Variants of a minibinder against nuclear transport factor 2

The binder covered a surface of nuclear transport factor 2 made up of strands, their neighbouring loops and part of a helix, where hydrophobic side chains lay among acidic, basic and other polar ones. All structures and binding effects described here were computed, and would need experiments to confirm them.

Target sequence: MDMLNPQFEEIGKEFVNHYFQCFNTGRNELAALYKDISMMSFENDQCRGTSQIIERLNKLPQTVVHKCLSLDIQPTPNNGILILVCGDIIIEENKPLKFCRTFHLCPLPSGGYFIFNDLFRFCIS

Starting binder, 76 residues: SNLTPPQRQKRKQRKLVAMLEEQYLEKLRELIAEGASENEKLEAEIKFARVALFVITVPEIRAELQAILEEAERRQ

Computed backbone of the complex, before any changes:
């Protein structure tokens, strides 16, 4: 087994807070968190690389609020971090919709992290 | 249910549209009760279609929403 990050929980929590705070205040700046090898899925749509990912994020209206109700964080091999967020997404003035989002964070040589995988789904029955 | 994964996704997104549509219909009923103009009612429909198009990924459902949006914009 490869090395596991002992600070996975603290880093994951800080990442989630940062990501969703920036979503409405600097959405284009989130592009810096992705690389050309990153993938994001939004329901059945899959995007690869920073250009496609930020283009997809910018299709959502400017006012999107995430309420993170559940947060699960685990280490992965090679000092990675796996994060599951469940909660409510509020798009403009609409009623809340249930969502889940998963991030797989991988370390950078510089000591920070980037998003390798990002999976979003509405959770309705 | 014996639906395939693509069939389940389409059913799910039909439910998602229905949830957004229900909220739009609530707004429309309020507008009618307030004596709103035809243009105000069309604007509510356009907003519904645009929000739905932001979240729906199934091509068949997107095409239906796009047709609604284009017709409403043409009438406005």

On the binder's first helix, Gln9, Lys12 and Gln13 gathered around target Glu43, Leu16 and Met19 lay against target Leu97 and Ile124, and Gln23 and Glu26 reached target Lys95. The second helix contributed Phe54 and Val55, and the following loop Thr57. Each variant carried one mutation in the binder and was compared with the parent, the best design up to that point.

The phenylalanine 54 to tyrosine variant was predicted to be a better binder than the parent. Phe54 had rested against target Leu60 and Pro61. Tyr54 kept the proline contact, and its backbone formed a hydrogen bond to target Arg56. Elsewhere, binder Val51 met target Asn94 and binder Thr57 met target Phe42, so the gain may have come from a reseating of this region more than from the added hydroxyl itself. The mutation was carried forward.

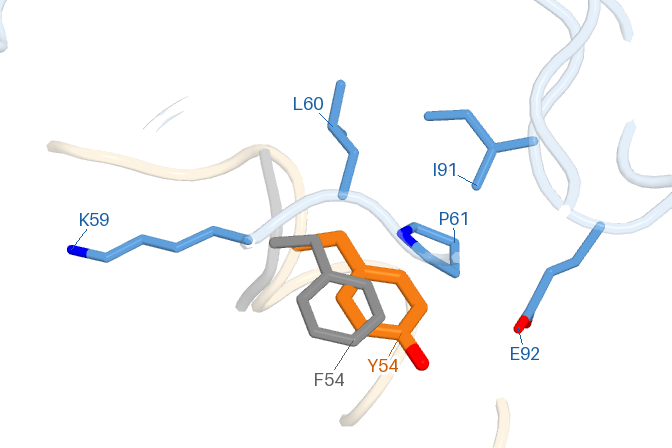
Phenylalanine 54 to tyrosine, with the old side chain in gray, the new one in orange, and target residues including Lys59, Leu60 and Pro61 in blue. Here and below, any dashes link polar atoms that lie close in one sampled model; some don't hold up in repeat predictions, and the text doesn't count them.

Mutating lysine 15 to arginine left predicted affinity about level. Both residues, on the first helix, touched the target's terminal Ser125 and hydrogen bonded to its backbone. One long, positive side chain apparently substituted for the other, and the parent was retained.

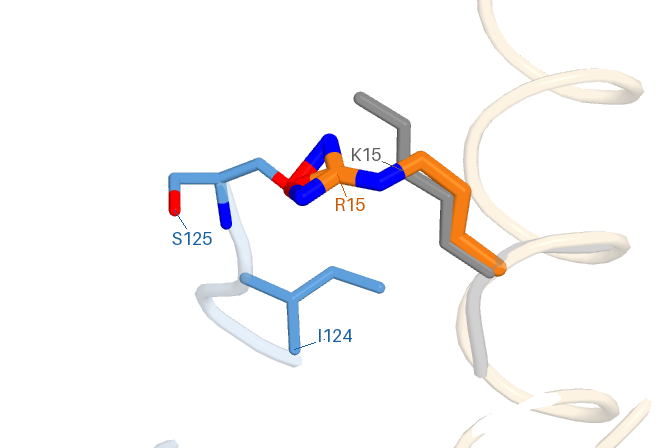
Lysine 15 to arginine, beside target Ile124 and Ser125.

Tyrosine 54 to arginine weakened modelled binding. Arg54 preserved the backbone hydrogen bond to target Arg56 and the contact with Pro61, and it also touched target Lys59 and bonded to its backbone. Binder Lys47 gained a salt bridge to target Glu93 and binder Lys15 reached target Ile124, while binder Val51 left target Asn94. The new contacts did not account for a loss, although placing a positive charge near target Arg56 and Lys59 may have been costly. Tyr54 stayed.

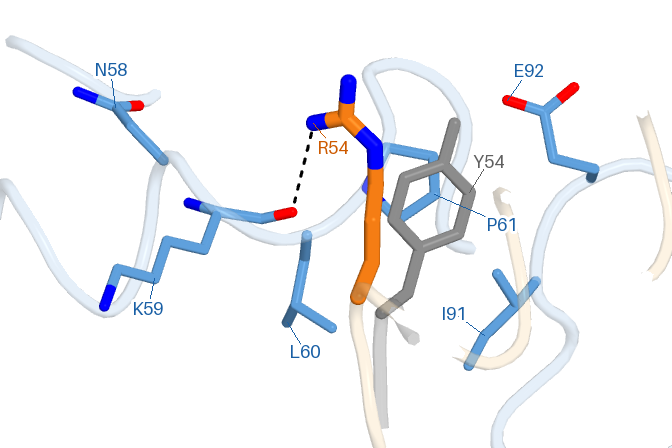
Tyrosine 54 to arginine, with target Asn58, Lys59, Leu60 and Pro61.

Binding was computed for lysine 12 to valine, which hurt it severely. From the first helix, Lys12 had formed a salt bridge with target Glu43, donated a hydrogen bond to the backbone of target Phe122, and lain along Phe122 and Ile124. Valine, short and uncharged, kept only the Ile124 contact. The lysine's interactions seemed to be worth much more than any repulsion from nearby target Arg121, and it was retained.

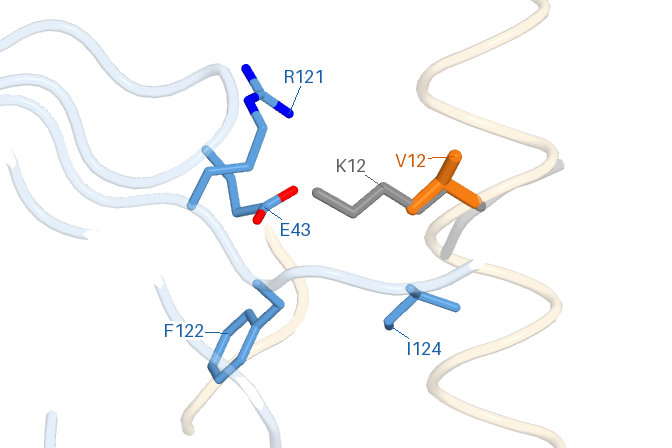
Lysine 12 to valine, among target Glu43, Arg121, Phe122 and Ile124.

The threonine 57 to lysine variant was predicted to be a far worse binder than the parent. In the loop after the second helix, Thr57 had touched target Phe42 and Asp45 and hydrogen bonded to target Asn44. The variant could not be placed reliably on the target, so its contacts offered no explanation. A long, charged side chain may have fitted poorly here despite the acidic neighbours. The mutation was dropped.

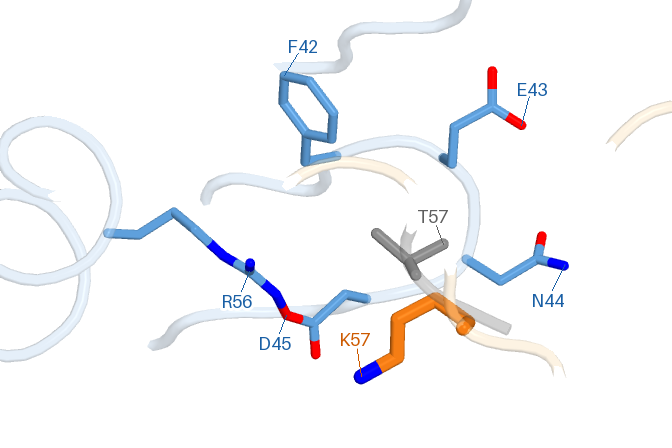
Threonine 57 to lysine, with target Phe42, Asn44 and Asp45.

The variant with lysine 15 to threonine showed roughly unchanged predicted affinity. Thr15 gave up the contact and hydrogen bond with target Ser125 and leaned on target Ile124 instead. This suggested that the bond to the end of the target chain was worth little or was easily offset. The parent was kept.

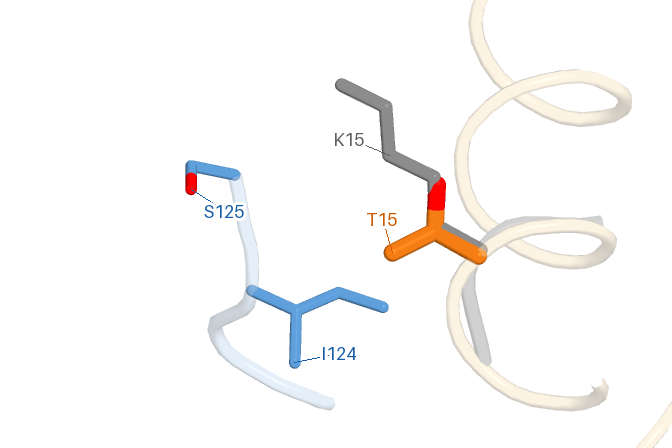
Lysine 15 to threonine, near target Ile124 and Ser125.

Lysine 12 to tryptophan weakened predicted binding. Trp12 hydrogen bonded to target Glu43 and lay against target Arg121 and Ile124, but the salt bridge and the interactions with target Phe122 were gone. Binder Gln13 also lost its bond to Glu43 and binder Lys15 left target Ser125, although binder Lys47 reached target Asn94. A neutral indole appeared to be only a partial substitute for the charged amine, and it was not adopted.

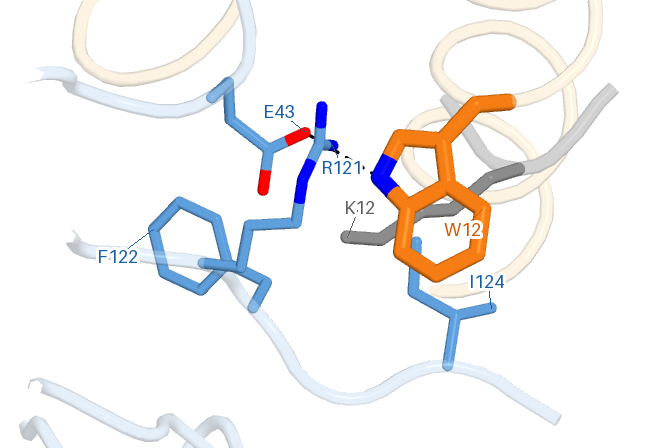
Lysine 12 to tryptophan, with target Glu43, Arg121, Phe122 and Ile124.

Binding was also modelled for lysine 12 to tyrosine, which hurt it. Tyr12 only grazed target Ile124 and replaced none of the lysine's polar interactions. Binder Lys15 again lost target Ser125, and binder Gln23 lost a hydrogen bond to target Asn94. Aromatic bulk seemed unable to stand in for a flexible, positive side chain, so Lys12 remained.

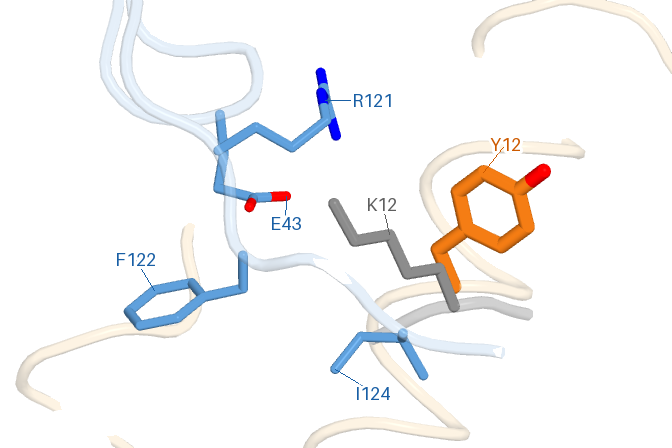
Lysine 12 to tyrosine, shown with target Glu43, Arg121, Phe122 and Ile124.

The threonine 57 to leucine variant was expected to bind less well than the parent. Leu57 still touched target Phe42 and Asp45, but the hydrogen bond to target Asn44 disappeared. Binder Gln9 lost its bonds to target Glu43 and Arg121, and binder Gln13 its bond to Glu43. The larger, nonpolar residue may have disturbed this polar cluster, and new bonds from binder Lys47 and Arg50 to target Glu92 evidently did not compensate. Thr57 was kept.

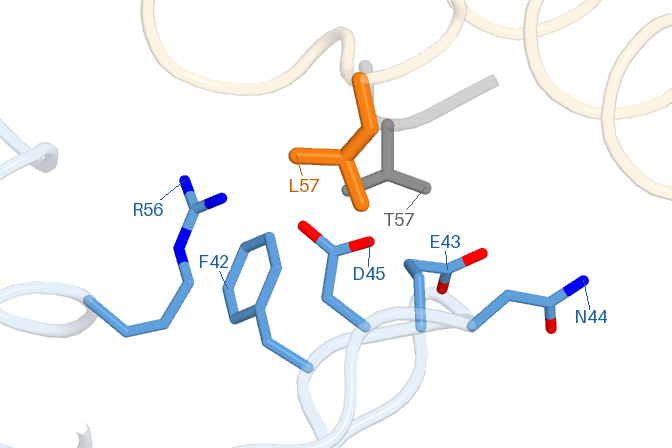
Threonine 57 to leucine, beside target Phe42, Glu43, Asn44 and Asp45.

Changing glutamine 9 to histidine gave a predicted loss of affinity. Early in the first helix, Gln9 had hydrogen bonded to target Glu43, Asn44 and Arg121, a setting suited to an amide that can both donate and accept. His9 touched Glu43 and Asn44 without bonding to them, which may have mattered in this parent. The mutation was set aside.

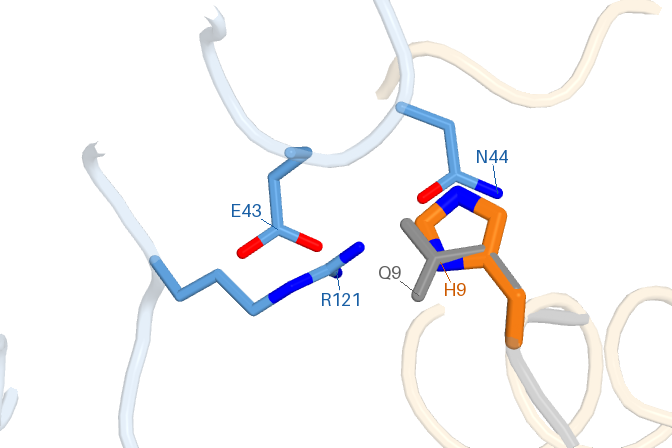
Glutamine 9 to histidine, with target Glu43, Asn44 and Arg121.

Glutamine 23 to aspartate improved predicted binding. Like the glutamine, Asp23 on the first helix contacted target Asn94 and Lys95 and bonded to the Lys95 backbone, though it lacked the hydrogen bond to Asn94. Binder Met19, Leu20 and Tyr54 gained contacts with target Leu97, Asn94 and Lys59, respectively, while binder Val51 left Asn94. The shorter side chain may have let the helix settle closer, and its negative charge may have suited Lys95, although no salt bridge appeared. This variant became the parent.

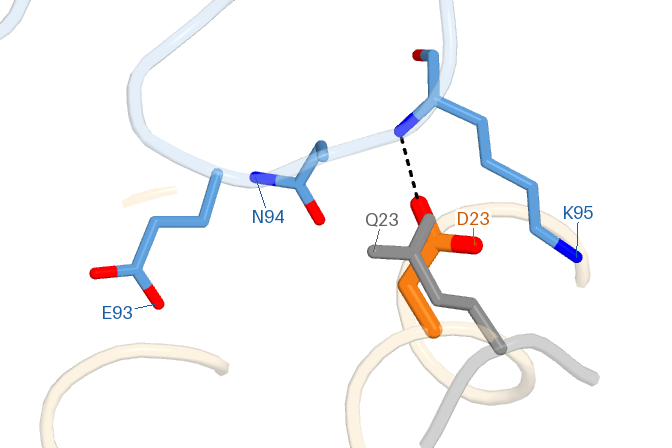
Glutamine 23 to aspartate, beside target Glu93, Asn94 and Lys95.

Binding was computed for valine 55 to isoleucine, which neither clearly helped nor hurt. Val55 on the second helix had touched target Phe122, and the larger isoleucine reached target Phe42 as well. Binder Thr57 meanwhile lost its hydrogen bond to target Asn44. The hydrophobic site seemed to accommodate either branched residue, and Val55 stayed.

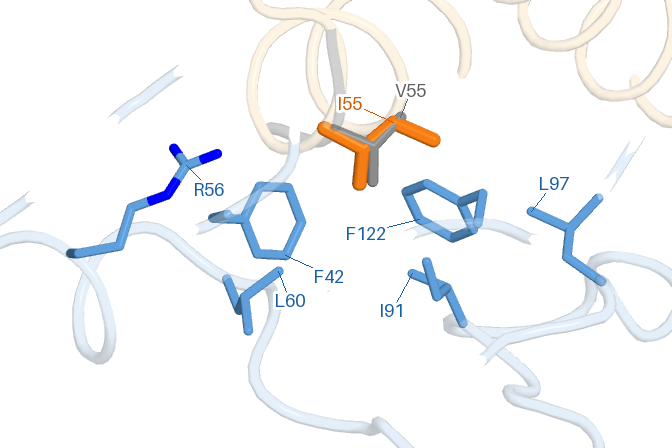
Valine 55 to isoleucine, among target Phe42, Leu60, Leu97 and Phe122.

With Asp23 in place, the lysine 15 to arginine variant was predicted to be about as good a binder as the parent. Arginine again reproduced the lysine's contact with target Ser125 and the bond to its backbone, as might be expected of a conservative exchange. The parent did not change.

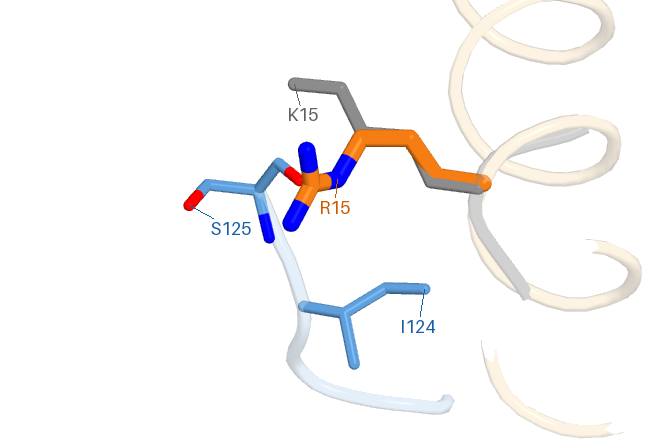
Lysine 15 to arginine, with target Ile124 and Ser125.

In the same parent, glutamine 9 to histidine gave approximate parity in predicted affinity. His9 again exchanged the hydrogen bonds to target Glu43, Asn44 and Arg121 for simple contact with Glu43 and Asn44. Binder Tyr54 gained target Ile91 but lost its bond to target Arg56, and binder Thr57 lost its bond to Asn44. These contacts did not explain why the mutation was now tolerated. Gln9 was retained.

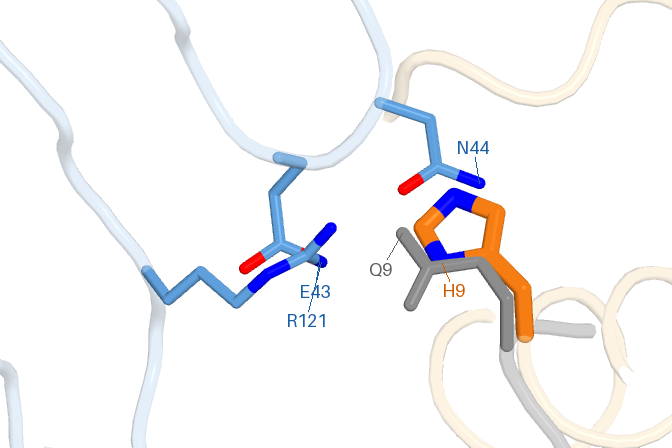
Glutamine 9 to histidine, near target Glu43, Asn44 and Arg121.

Threonine 57 to glycine weakened modelled binding. In this parent Thr57 had touched target Glu43 and Asp45 and bonded to target Asn44, whereas glycine made only marginal contact with Asp45. Binder Gln9 lost its bonds to target Asn44 and Arg121, and binder Gln13 its bond to target Glu43. As with leucine, the effects reached the first helix, suggesting that threonine helped to organize the polar cluster. The mutation was not kept.

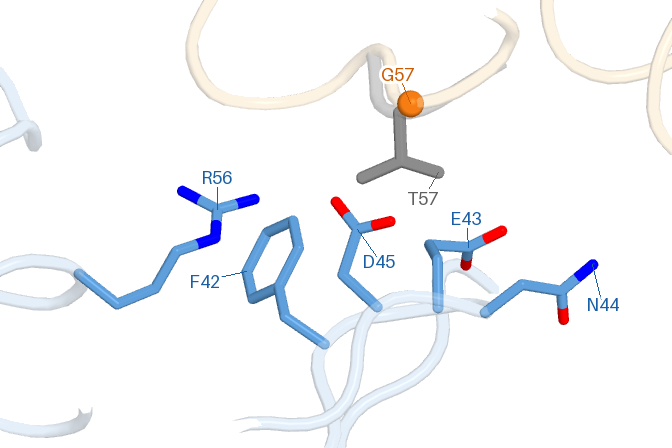
Threonine 57 to glycine, with target Glu43, Asn44 and Asp45.

Binding was modelled for tyrosine 54 to serine, which helped it. Ser54 kept the backbone hydrogen bond to target Arg56 and the contact with target Leu60, but no longer reached target Lys59 or Pro61. Binder Val55 gained target Phe42, while binder Gln9 and Thr57 lost their bonds to target Asn44. A ring was therefore not required, and a small neutral residue may have allowed Val55 to sit closer to the target's aromatic side chains. The mutation was carried forward.

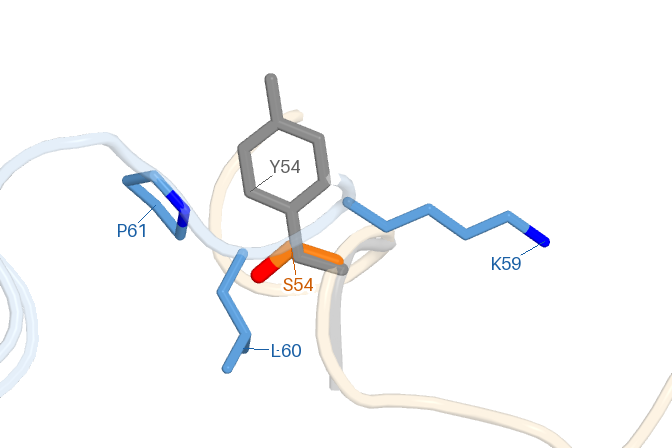
Tyrosine 54 to serine, beside target Lys59, Leu60 and Pro61.

Against the Ser54 parent, the lysine 15 to arginine variant was expected to bind about equally well. This time Arg15 lost the hydrogen bond to the backbone of target Ser125 and merely brushed that residue and target Ile124, further suggesting that the bond contributed little. Lys15 remained.

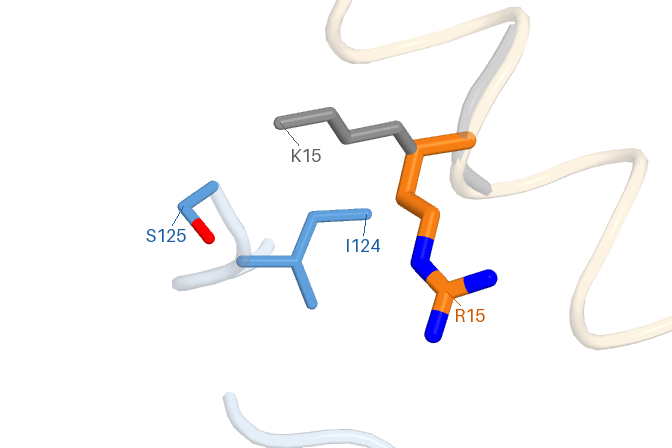
Lysine 15 to arginine, shown with target Ile124 and Ser125.

Mutating lysine 47 to tyrosine produced a large predicted loss of affinity. On the second helix, Lys47 had formed salt bridges with target Glu92 and Glu93. Tyr47 still touched Glu92, and both it and binder Asp23 gained hydrogen bonds to target Asn94, but the salt bridges were lost. This acidic stretch of loop appeared to favor a positive partner, and the parent was retained.

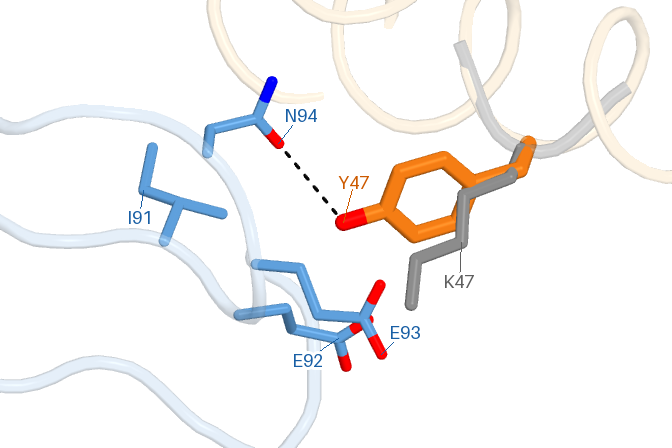
Lysine 47 to tyrosine, with target Glu92, Glu93 and Asn94.

The best design differed from the start by glutamine 23 to aspartate and phenylalanine 54 to serine, and it was predicted to bind far better, with a confidently modelled interface.

Final sequence: SNLTPPQRQKRKQRKLVAMLEEDYLEKLRELIAEGASENEKLEAEIKFARVALSVITVPEIRAELQAILEEAERRQ

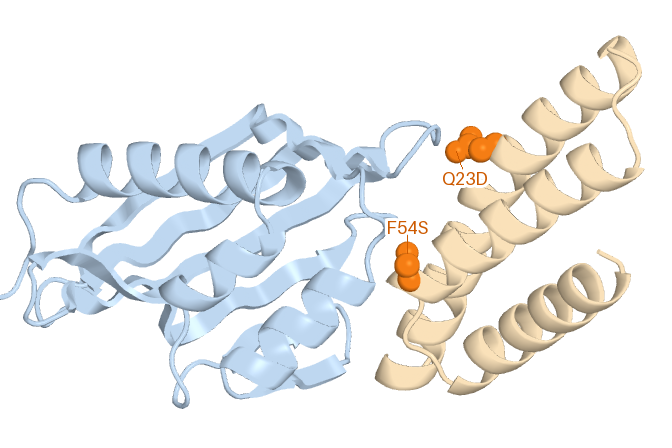
The whole final complex, with the target in pale blue, the binder in pale orange, and the side chains that differ from the start as orange spheres.

Overall, the predictions favored lysines facing the target's acidic loops, with binder Lys12 at target Glu43 and the Phe122 backbone, and binder Lys47 at target Glu92 and Glu93. Binder Leu16, Met19 and Val55 covered the hydrophobic patch of target Phe42, Leu97, Phe122 and Ile124, although only position 55 was varied, and it accepted isoleucine. The preferred binder also had a short acidic residue at 23 beside target Lys95, a small neutral residue at 54, and threonine at 57. Glutamine was the safer choice at 9, where the cost of histidine depended on the parent, while 15 tolerated arginine or threonine. The predictions argued against uncharged replacements at 12 or 47, arginine at 54 near the target's basic residues, and either a larger side chain or none at 57.